Side-chain mutations in a minibinder against an HD-GYP domain-containing protein

The target is an HD-GYP domain-containing protein from Gammaproteobacteria.

Target sequence: MAEATGRKPPEEVKKPEYSYTANALIEAYDVISRSRRYEQGAPLALGIADLNAYCEQYELPVERYIFNAVIFDLDNQFIDEAYKKMKKKSA

Starting binder sequence: SKAEKIIKRFDKLLKEVAKKGNEEHFEDFMAAFEVIMVPLGLISEKEYEKLYKKFKKKFEELLEEKKQ

All structures and effects on binding described here are computed predictions, not laboratory measurements.

Step 1. V38M replaces Val38 in binder helix 2, which has no consistent contact with the target. Compared with the starting design, it produces equivalent predicted binding. Met38 finds no lasting partner either, which probably explains why the longer side chain adds nothing. The starting design remains the current lead.

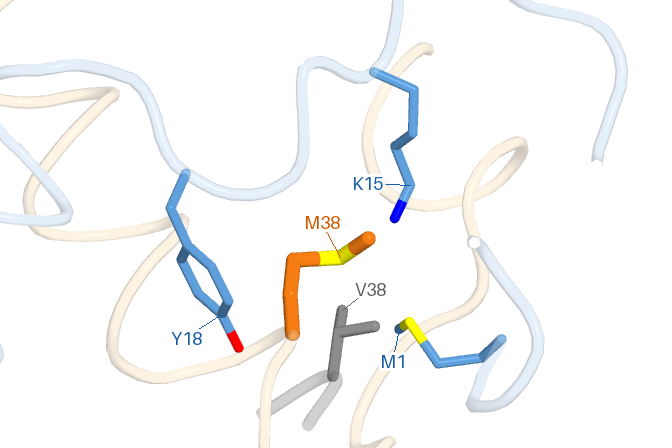
V38M is shown with target Met1, Lys15 and Tyr18, with the old side chain in gray, the new one in orange and target residues in blue. Dashes in these pictures mark polar contacts in a single prediction; the discussion ignores those that don't recur across predictions.

Step 2. R9Q changes Arg9 in binder helix 1, which lies against target Asp73 and forms a salt bridge with it. The variant shows essentially unchanged predicted binding and is not kept. Gln9 only grazes target Ala69 and Asp73, suggesting that the salt bridge is dispensable here when a flexible, polar side chain takes its place.

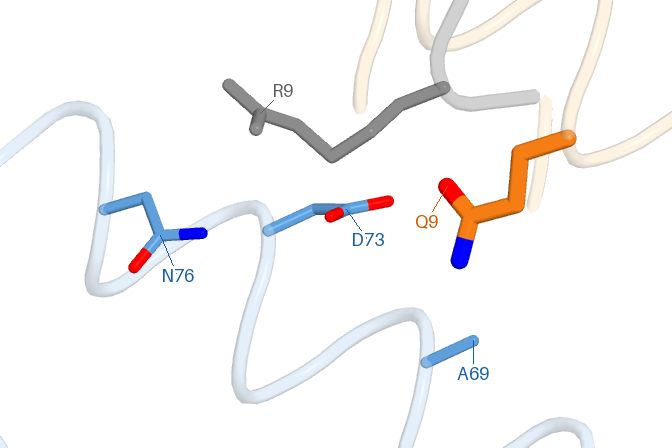
R9Q is shown with target Ala69, Asp73 and Asn76.

Step 3. I6Y+A32L alters Ile6 in binder helix 1, which brushes target Gln77, and Ala32 in helix 2, which rests on target Val70. Per the model, the pair probably lowers affinity, and it is dropped. The variant cannot be placed reliably on the target. Leucine may be too large for the space beside Val70, although the tyrosine could also be responsible.

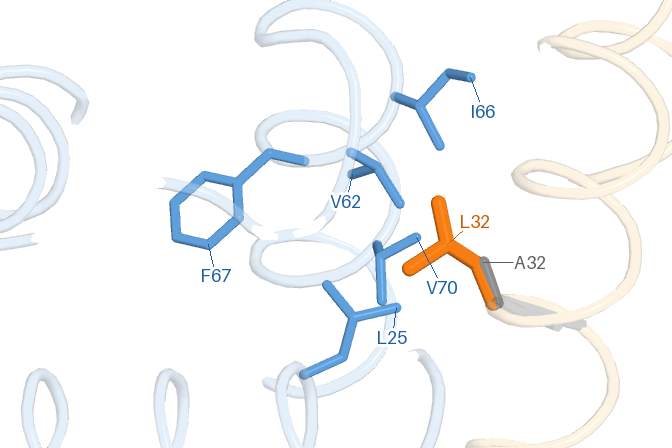
A32L is overlaid on the earlier design's pose, with target Leu25, Val62, Ile66, Phe67 and Val70.

Step 4. E45M replaces Glu45 in binder helix 3, which makes no persistent target contact. Carrying it, the binder is expected to attach about as firmly as before, so the current lead stands. Met45 also stays unengaged, as would be expected of a position outside the interface.

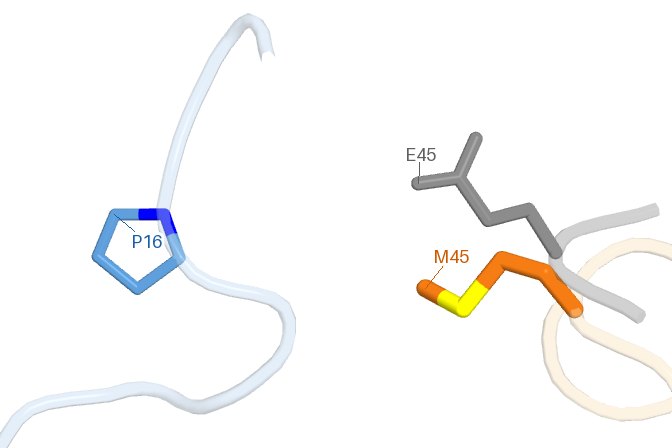
E45M is shown with target Pro16.

Step 5. L40K changes Leu40 in binder helix 2, which makes marginal contact with target Gln77. The modelled complex is likely tighter, and this variant becomes the current lead. Lys40 touches Gln77 just as lightly, so the contacts do not explain the gain. A charged side chain may simply suit this polar edge better than leucine.

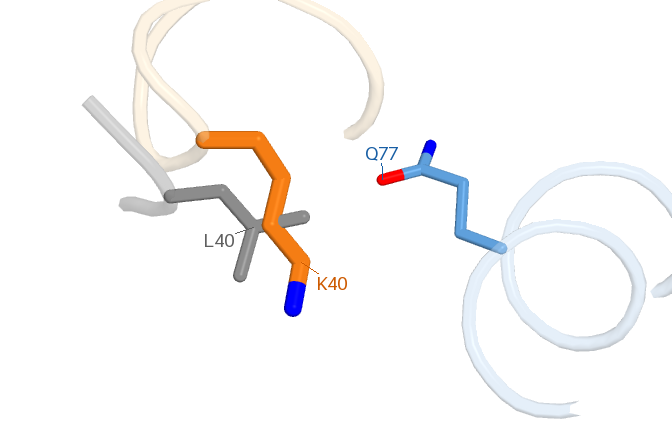
L40K is shown with target Gln77.

Step 6. A32P puts proline where binder Ala32 meets target Val70. Compared with the current lead, it produces much looser predicted binding and is rejected. No dependable bound arrangement emerges. Proline lacks the backbone amide hydrogen used in helical hydrogen bonding, so it may distort helix 2 while its ring crowds a close contact.

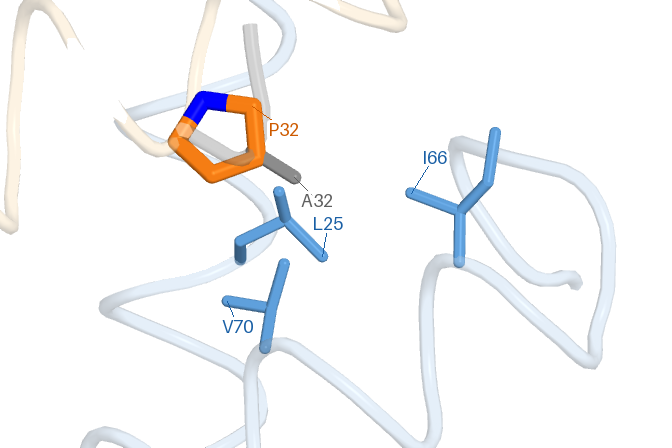
A32P is shown with target Leu25, Ile66 and Val70.

Step 7. L13I alters Leu13 in binder helix 1, which sits against target Tyr65 and Ala69. The variant shows reduced predicted binding, and leucine stays. Ile13 keeps the contact with Ala69 but loses Tyr65. Since the two side chains are equal in size, shape is the likely cause: isoleucine branches nearer the backbone and may not reach the aromatic ring as well.

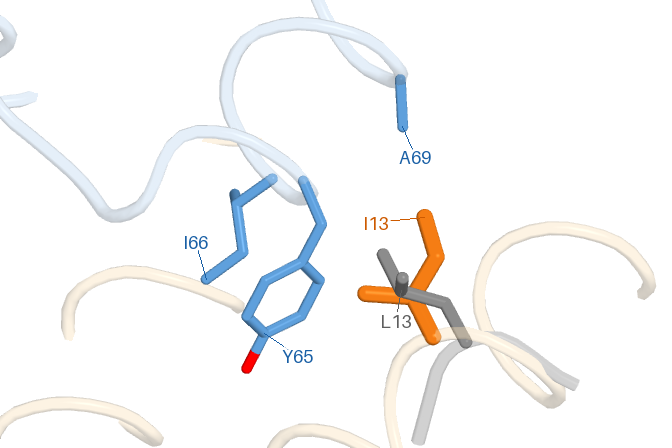
L13I is shown with target Tyr65, Ile66 and Ala69.

Step 8. R9Y+A32I replaces binder Arg9, the salt-bridge partner of target Asp73, and binder Ala32, which contacts target Val70. Per the model, the pair probably lowers affinity sharply, and neither mutation is kept. The binder's position becomes uncertain. A rigid ring at position 9 and added bulk at position 32 are both plausible causes, and this step cannot separate them.

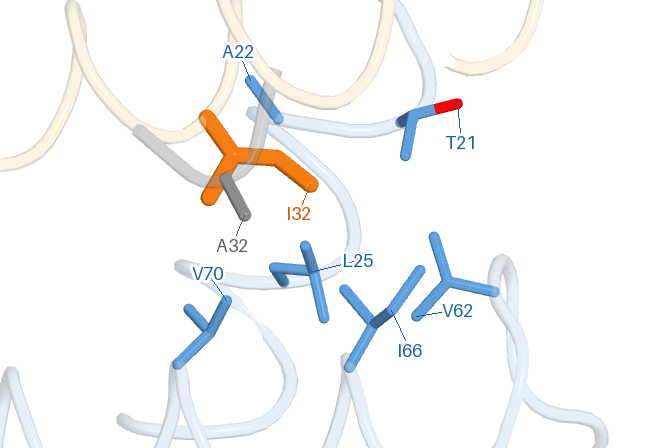
A32I is shown with target Thr21, Ala22, Leu25, Val62, Ile66 and Val70.

Step 9. R9I changes only binder Arg9, again paired with target Asp73. Carrying it, the binder is expected to attach less firmly, so arginine is retained. The new contacts cannot be assigned with confidence. Because glutamine is tolerated in the starting design, lost charge is probably not the whole reason; a branched hydrocarbon may be a poor neighbor for the carboxylate.

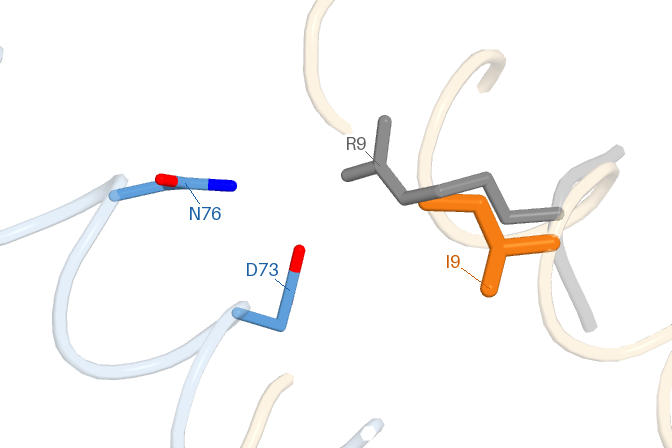
R9I is shown with target Asp73 and Asn76.

Step 10. R9V exchanges the same binder arginine, which bridges to target Asp73, for valine. The modelled complex is likely much looser than with the current lead, and the mutation is discarded. Its geometry is unresolved. Like isoleucine, valine is nonpolar and branched near the backbone, but it is shorter and less favorable in a helix, which may account for the larger loss.

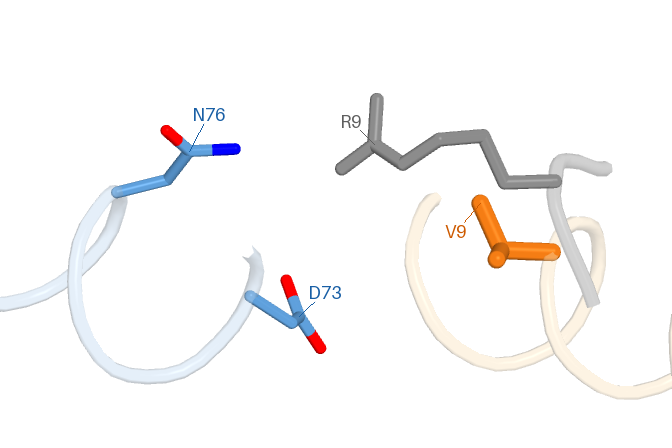
R9V is shown with target Asp73 and Asn76.

Step 11. E16G removes the side chain of Glu16 in binder helix 1, which lies along target Tyr65. Relative to the current lead, it produces looser predicted binding and is not adopted. The variant has no well-defined placement. Glycine offers nothing to cover the tyrosine ring and makes a helix more flexible, and either effect could contribute.

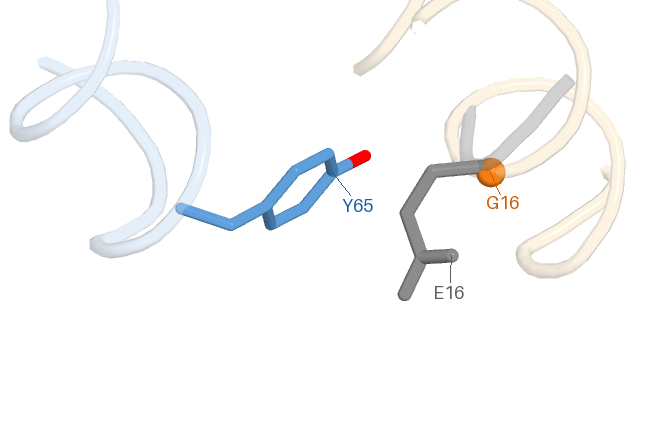
E16G is overlaid on the earlier design's pose, with target Tyr65.

Step 12. F29M+L42V alters Phe29 in binder helix 2 and Leu42 in the following loop, which skim target Ile66 and Gln77, respectively. The variant shows about the same predicted binding and is not carried forward. Both new residues keep those light contacts. Elsewhere, binder His25 meets target Ile66, and binder Lys2 contacts target Gln77 while leaving the like charge of target Lys84. These shifts appear to have little net effect.

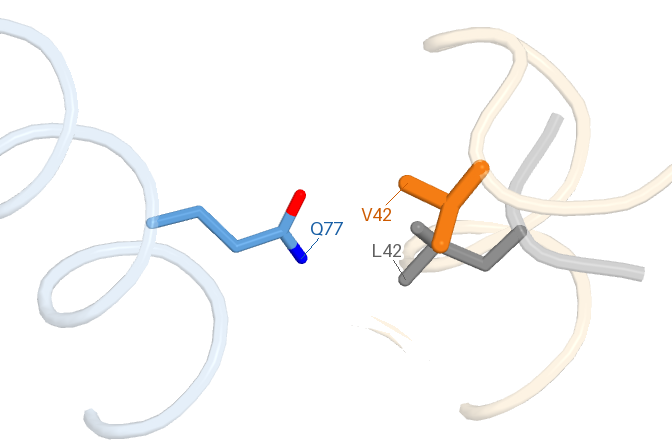
L42V is shown with target Gln77.

Step 13. L13E+I36L changes binder Leu13, which contacts target Tyr65 and Ala69, and Ile36 in binder helix 2. Ile36 lies against target Val70, Asp73 and Leu74 and has a backbone hydrogen bond to Gln77. Per the model, the pair probably lowers affinity, and it is set aside. No trustworthy interface results. Placing a charge in the nonpolar contact at position 13 is the more drastic change, but neither mutation is tested alone.

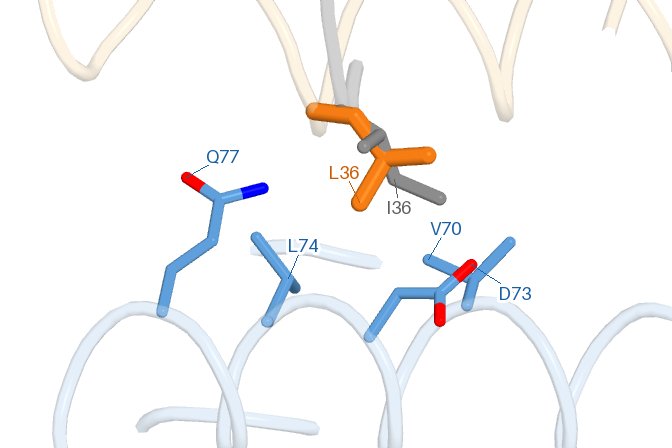
I36L is shown with target Val70, Asp73, Leu74 and Gln77.

Step 14. D28M+E34L replaces two acidic residues in binder helix 2: Asp28, against target Val62, and Glu34, against target Tyr18. Carrying both mutations, the binder is expected to attach less firmly, and the current lead stands. The bound orientation is unclear. One or both positions may favor a polar side chain despite having a largely hydrophobic neighbor.

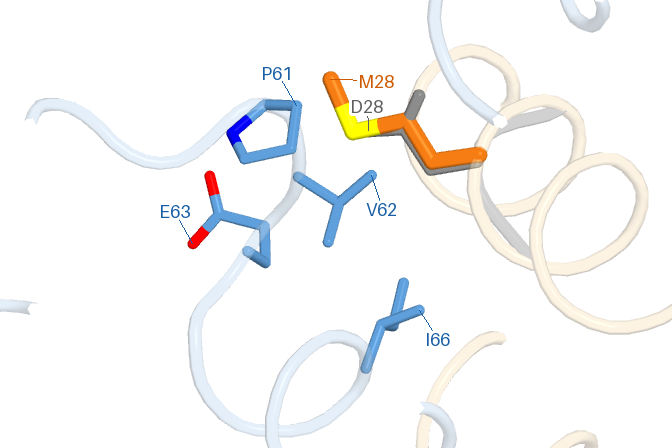
D28M is overlaid on the earlier design's pose, with target Pro61, Val62, Glu63 and Ile66.

Step 15. D28V alters binder Asp28 alone, at its contact with Val62 in a target loop. The modelled complex is likely looser, so aspartate stays. The contacts of Val28 are too uncertain to describe. The loss suggests that aspartate contributes something, perhaps through polarity or local helix geometry, that a hydrophobic match to Val62 does not replace.

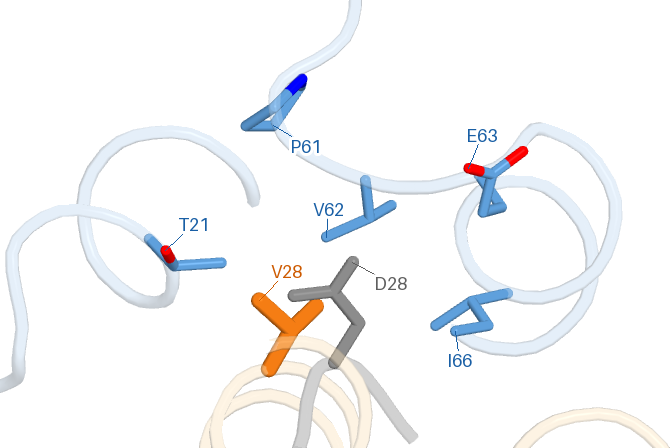
D28V is shown with target Thr21, Pro61, Val62, Glu63 and Ile66.

Step 16. L13A+A31S changes binder Leu13, which contacts target Tyr65 and Ala69, and Ala31 in binder helix 2, which rests on target Thr21. Compared with the current lead, the pair produces much looser predicted binding and is rejected. The binder settles into no reliable position. Shortening Leu13 probably removes useful packing, consistent with L13I, although the serine hydroxyl may add to the loss.

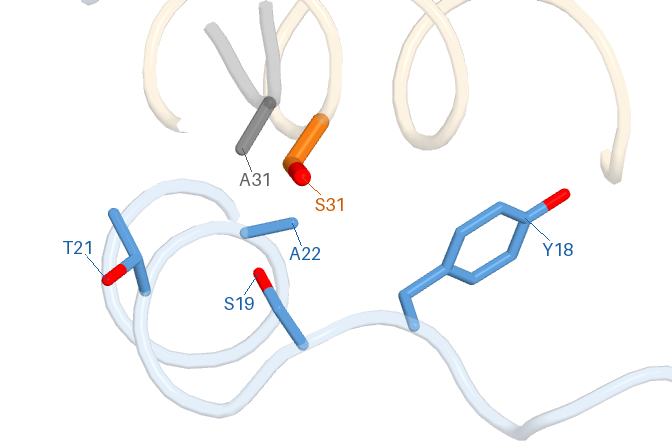
A31S is shown with target Tyr18, Ser19, Thr21 and Ala22.

Step 17. F10W replaces Phe10 in binder helix 1, which only just reaches target Asp73. The variant shows greatly improved predicted binding and becomes the current lead, with L40K retained. Trp10 lies against target Ala69 and Val70 and hydrogen-bonds to Asp73. The indole probably suits this site because it combines a broad nonpolar face with an NH donor for the carboxylate. Helix 2 also adjusts: binder Val35 gains contact with target Leu74 as binder Ile36 loses it, and binder Pro39 regains its starting contact with target Tyr18.

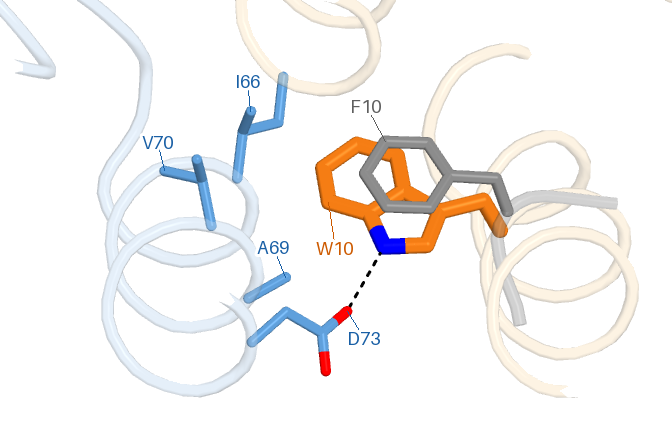
F10W is shown with target Ile66, Ala69, Val70 and Asp73.

Step 18. I36L+P39Y alters two residues in binder helix 2. Ile36 now contacts target Val70 and Asp73, with a backbone hydrogen bond to Gln77, and Pro39 contacts target Tyr18. Per the model, the pair probably boosts affinity, and both mutations join the current lead. Leu36 keeps the isoleucine's contacts and recovers target Leu74, while Tyr39 spans target Tyr18 and Ile26. Binder Lys40 now presses against target Leu74 and Gln77, and binder His25 hydrogen-bonds to target Tyr65. Wider hydrophobic coverage is a likely reason, though neither mutation can be credited alone. The acceptance of Leu36 here also points tentatively to L13E as the liability in step 13.

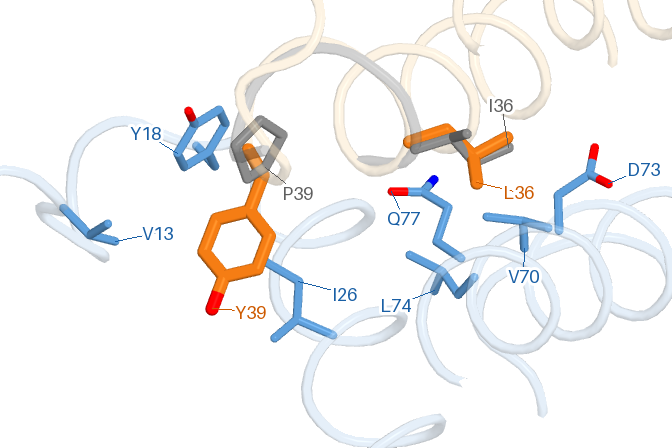
I36L+P39Y is shown with target Val13, Tyr18, Ile26, Val70, Asp73, Leu74 and Gln77.

Step 19. A32D introduces aspartate where binder Ala32 rests on target Val70. The modelled complex is likely much looser than with the current lead, and alanine is kept. No credible binding geometry is found. A carboxylate here would probably have to shed water in a cramped, nonpolar site, and every replacement tried at this position is consistent with room for little more than a methyl group.

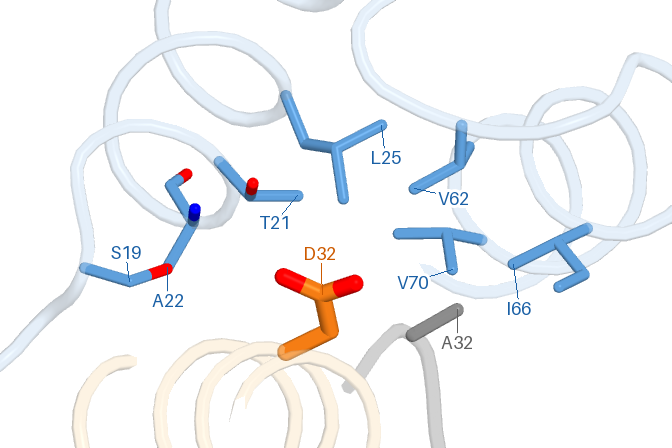
A32D is shown with target Thr21, Ala22, Leu25, Val62, Ile66 and Val70.

The best design overall is the one from step 18, carrying F10W+I36L+P39Y+L40K. It is predicted to bind far better than the starting design, and its interface is modelled with confidence.

Final binder sequence: SKAEKIIKRWDKLLKEVAKKGNEEHFEDFMAAFEVLMVYKGLISEKEYEKLYKKFKKKFEELLEEKKQ

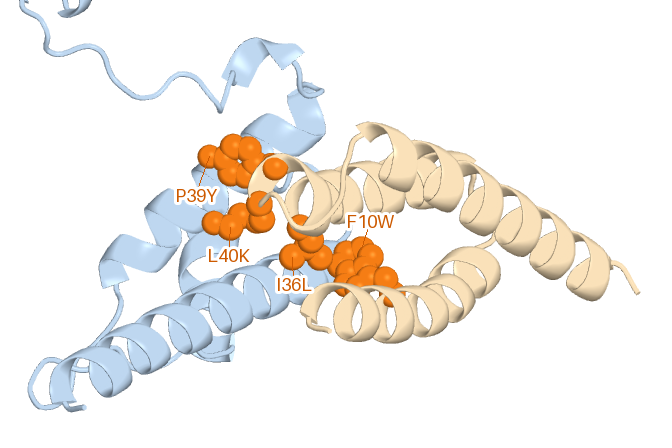
The final complex is shown with the target in pale blue, the binder in pale orange and the side chains that differ from the start as orange spheres.

The predictions favor a binder that uses two helices to cover the target helix running through Tyr65, Ala69, Val70, Asp73, Leu74 and Gln77. On binder helix 1, they favor tryptophan at position 10, for nonpolar packing plus a hydrogen bond to target Asp73, with leucine at 13 and glutamate at 16 against target Tyr65. Binder position 9 appears to need a long polar side chain, with arginine retained and glutamine tolerated.

On binder helix 2, the predictions favor a small alanine at position 32 against target Val70 and aspartate at 28 beside target Val62. Binder Leu36 and Tyr39, favored as a pair, join the unmutated Val35 in covering target Tyr18, Ala22, Ile26, Val70 and Leu74. Lysine is preferred to leucine at binder position 40, next to target Gln77.

The binder changes to avoid are proline, aspartate and probably any added bulk at 32, branched hydrophobic residues at 9 or 28, glycine at 16, and side chains at 13 that give up leucine's reach to target Tyr65. The mutations tried at binder positions 29, 38, 42 and 45, which touch the target lightly or not at all, bring no predicted benefit.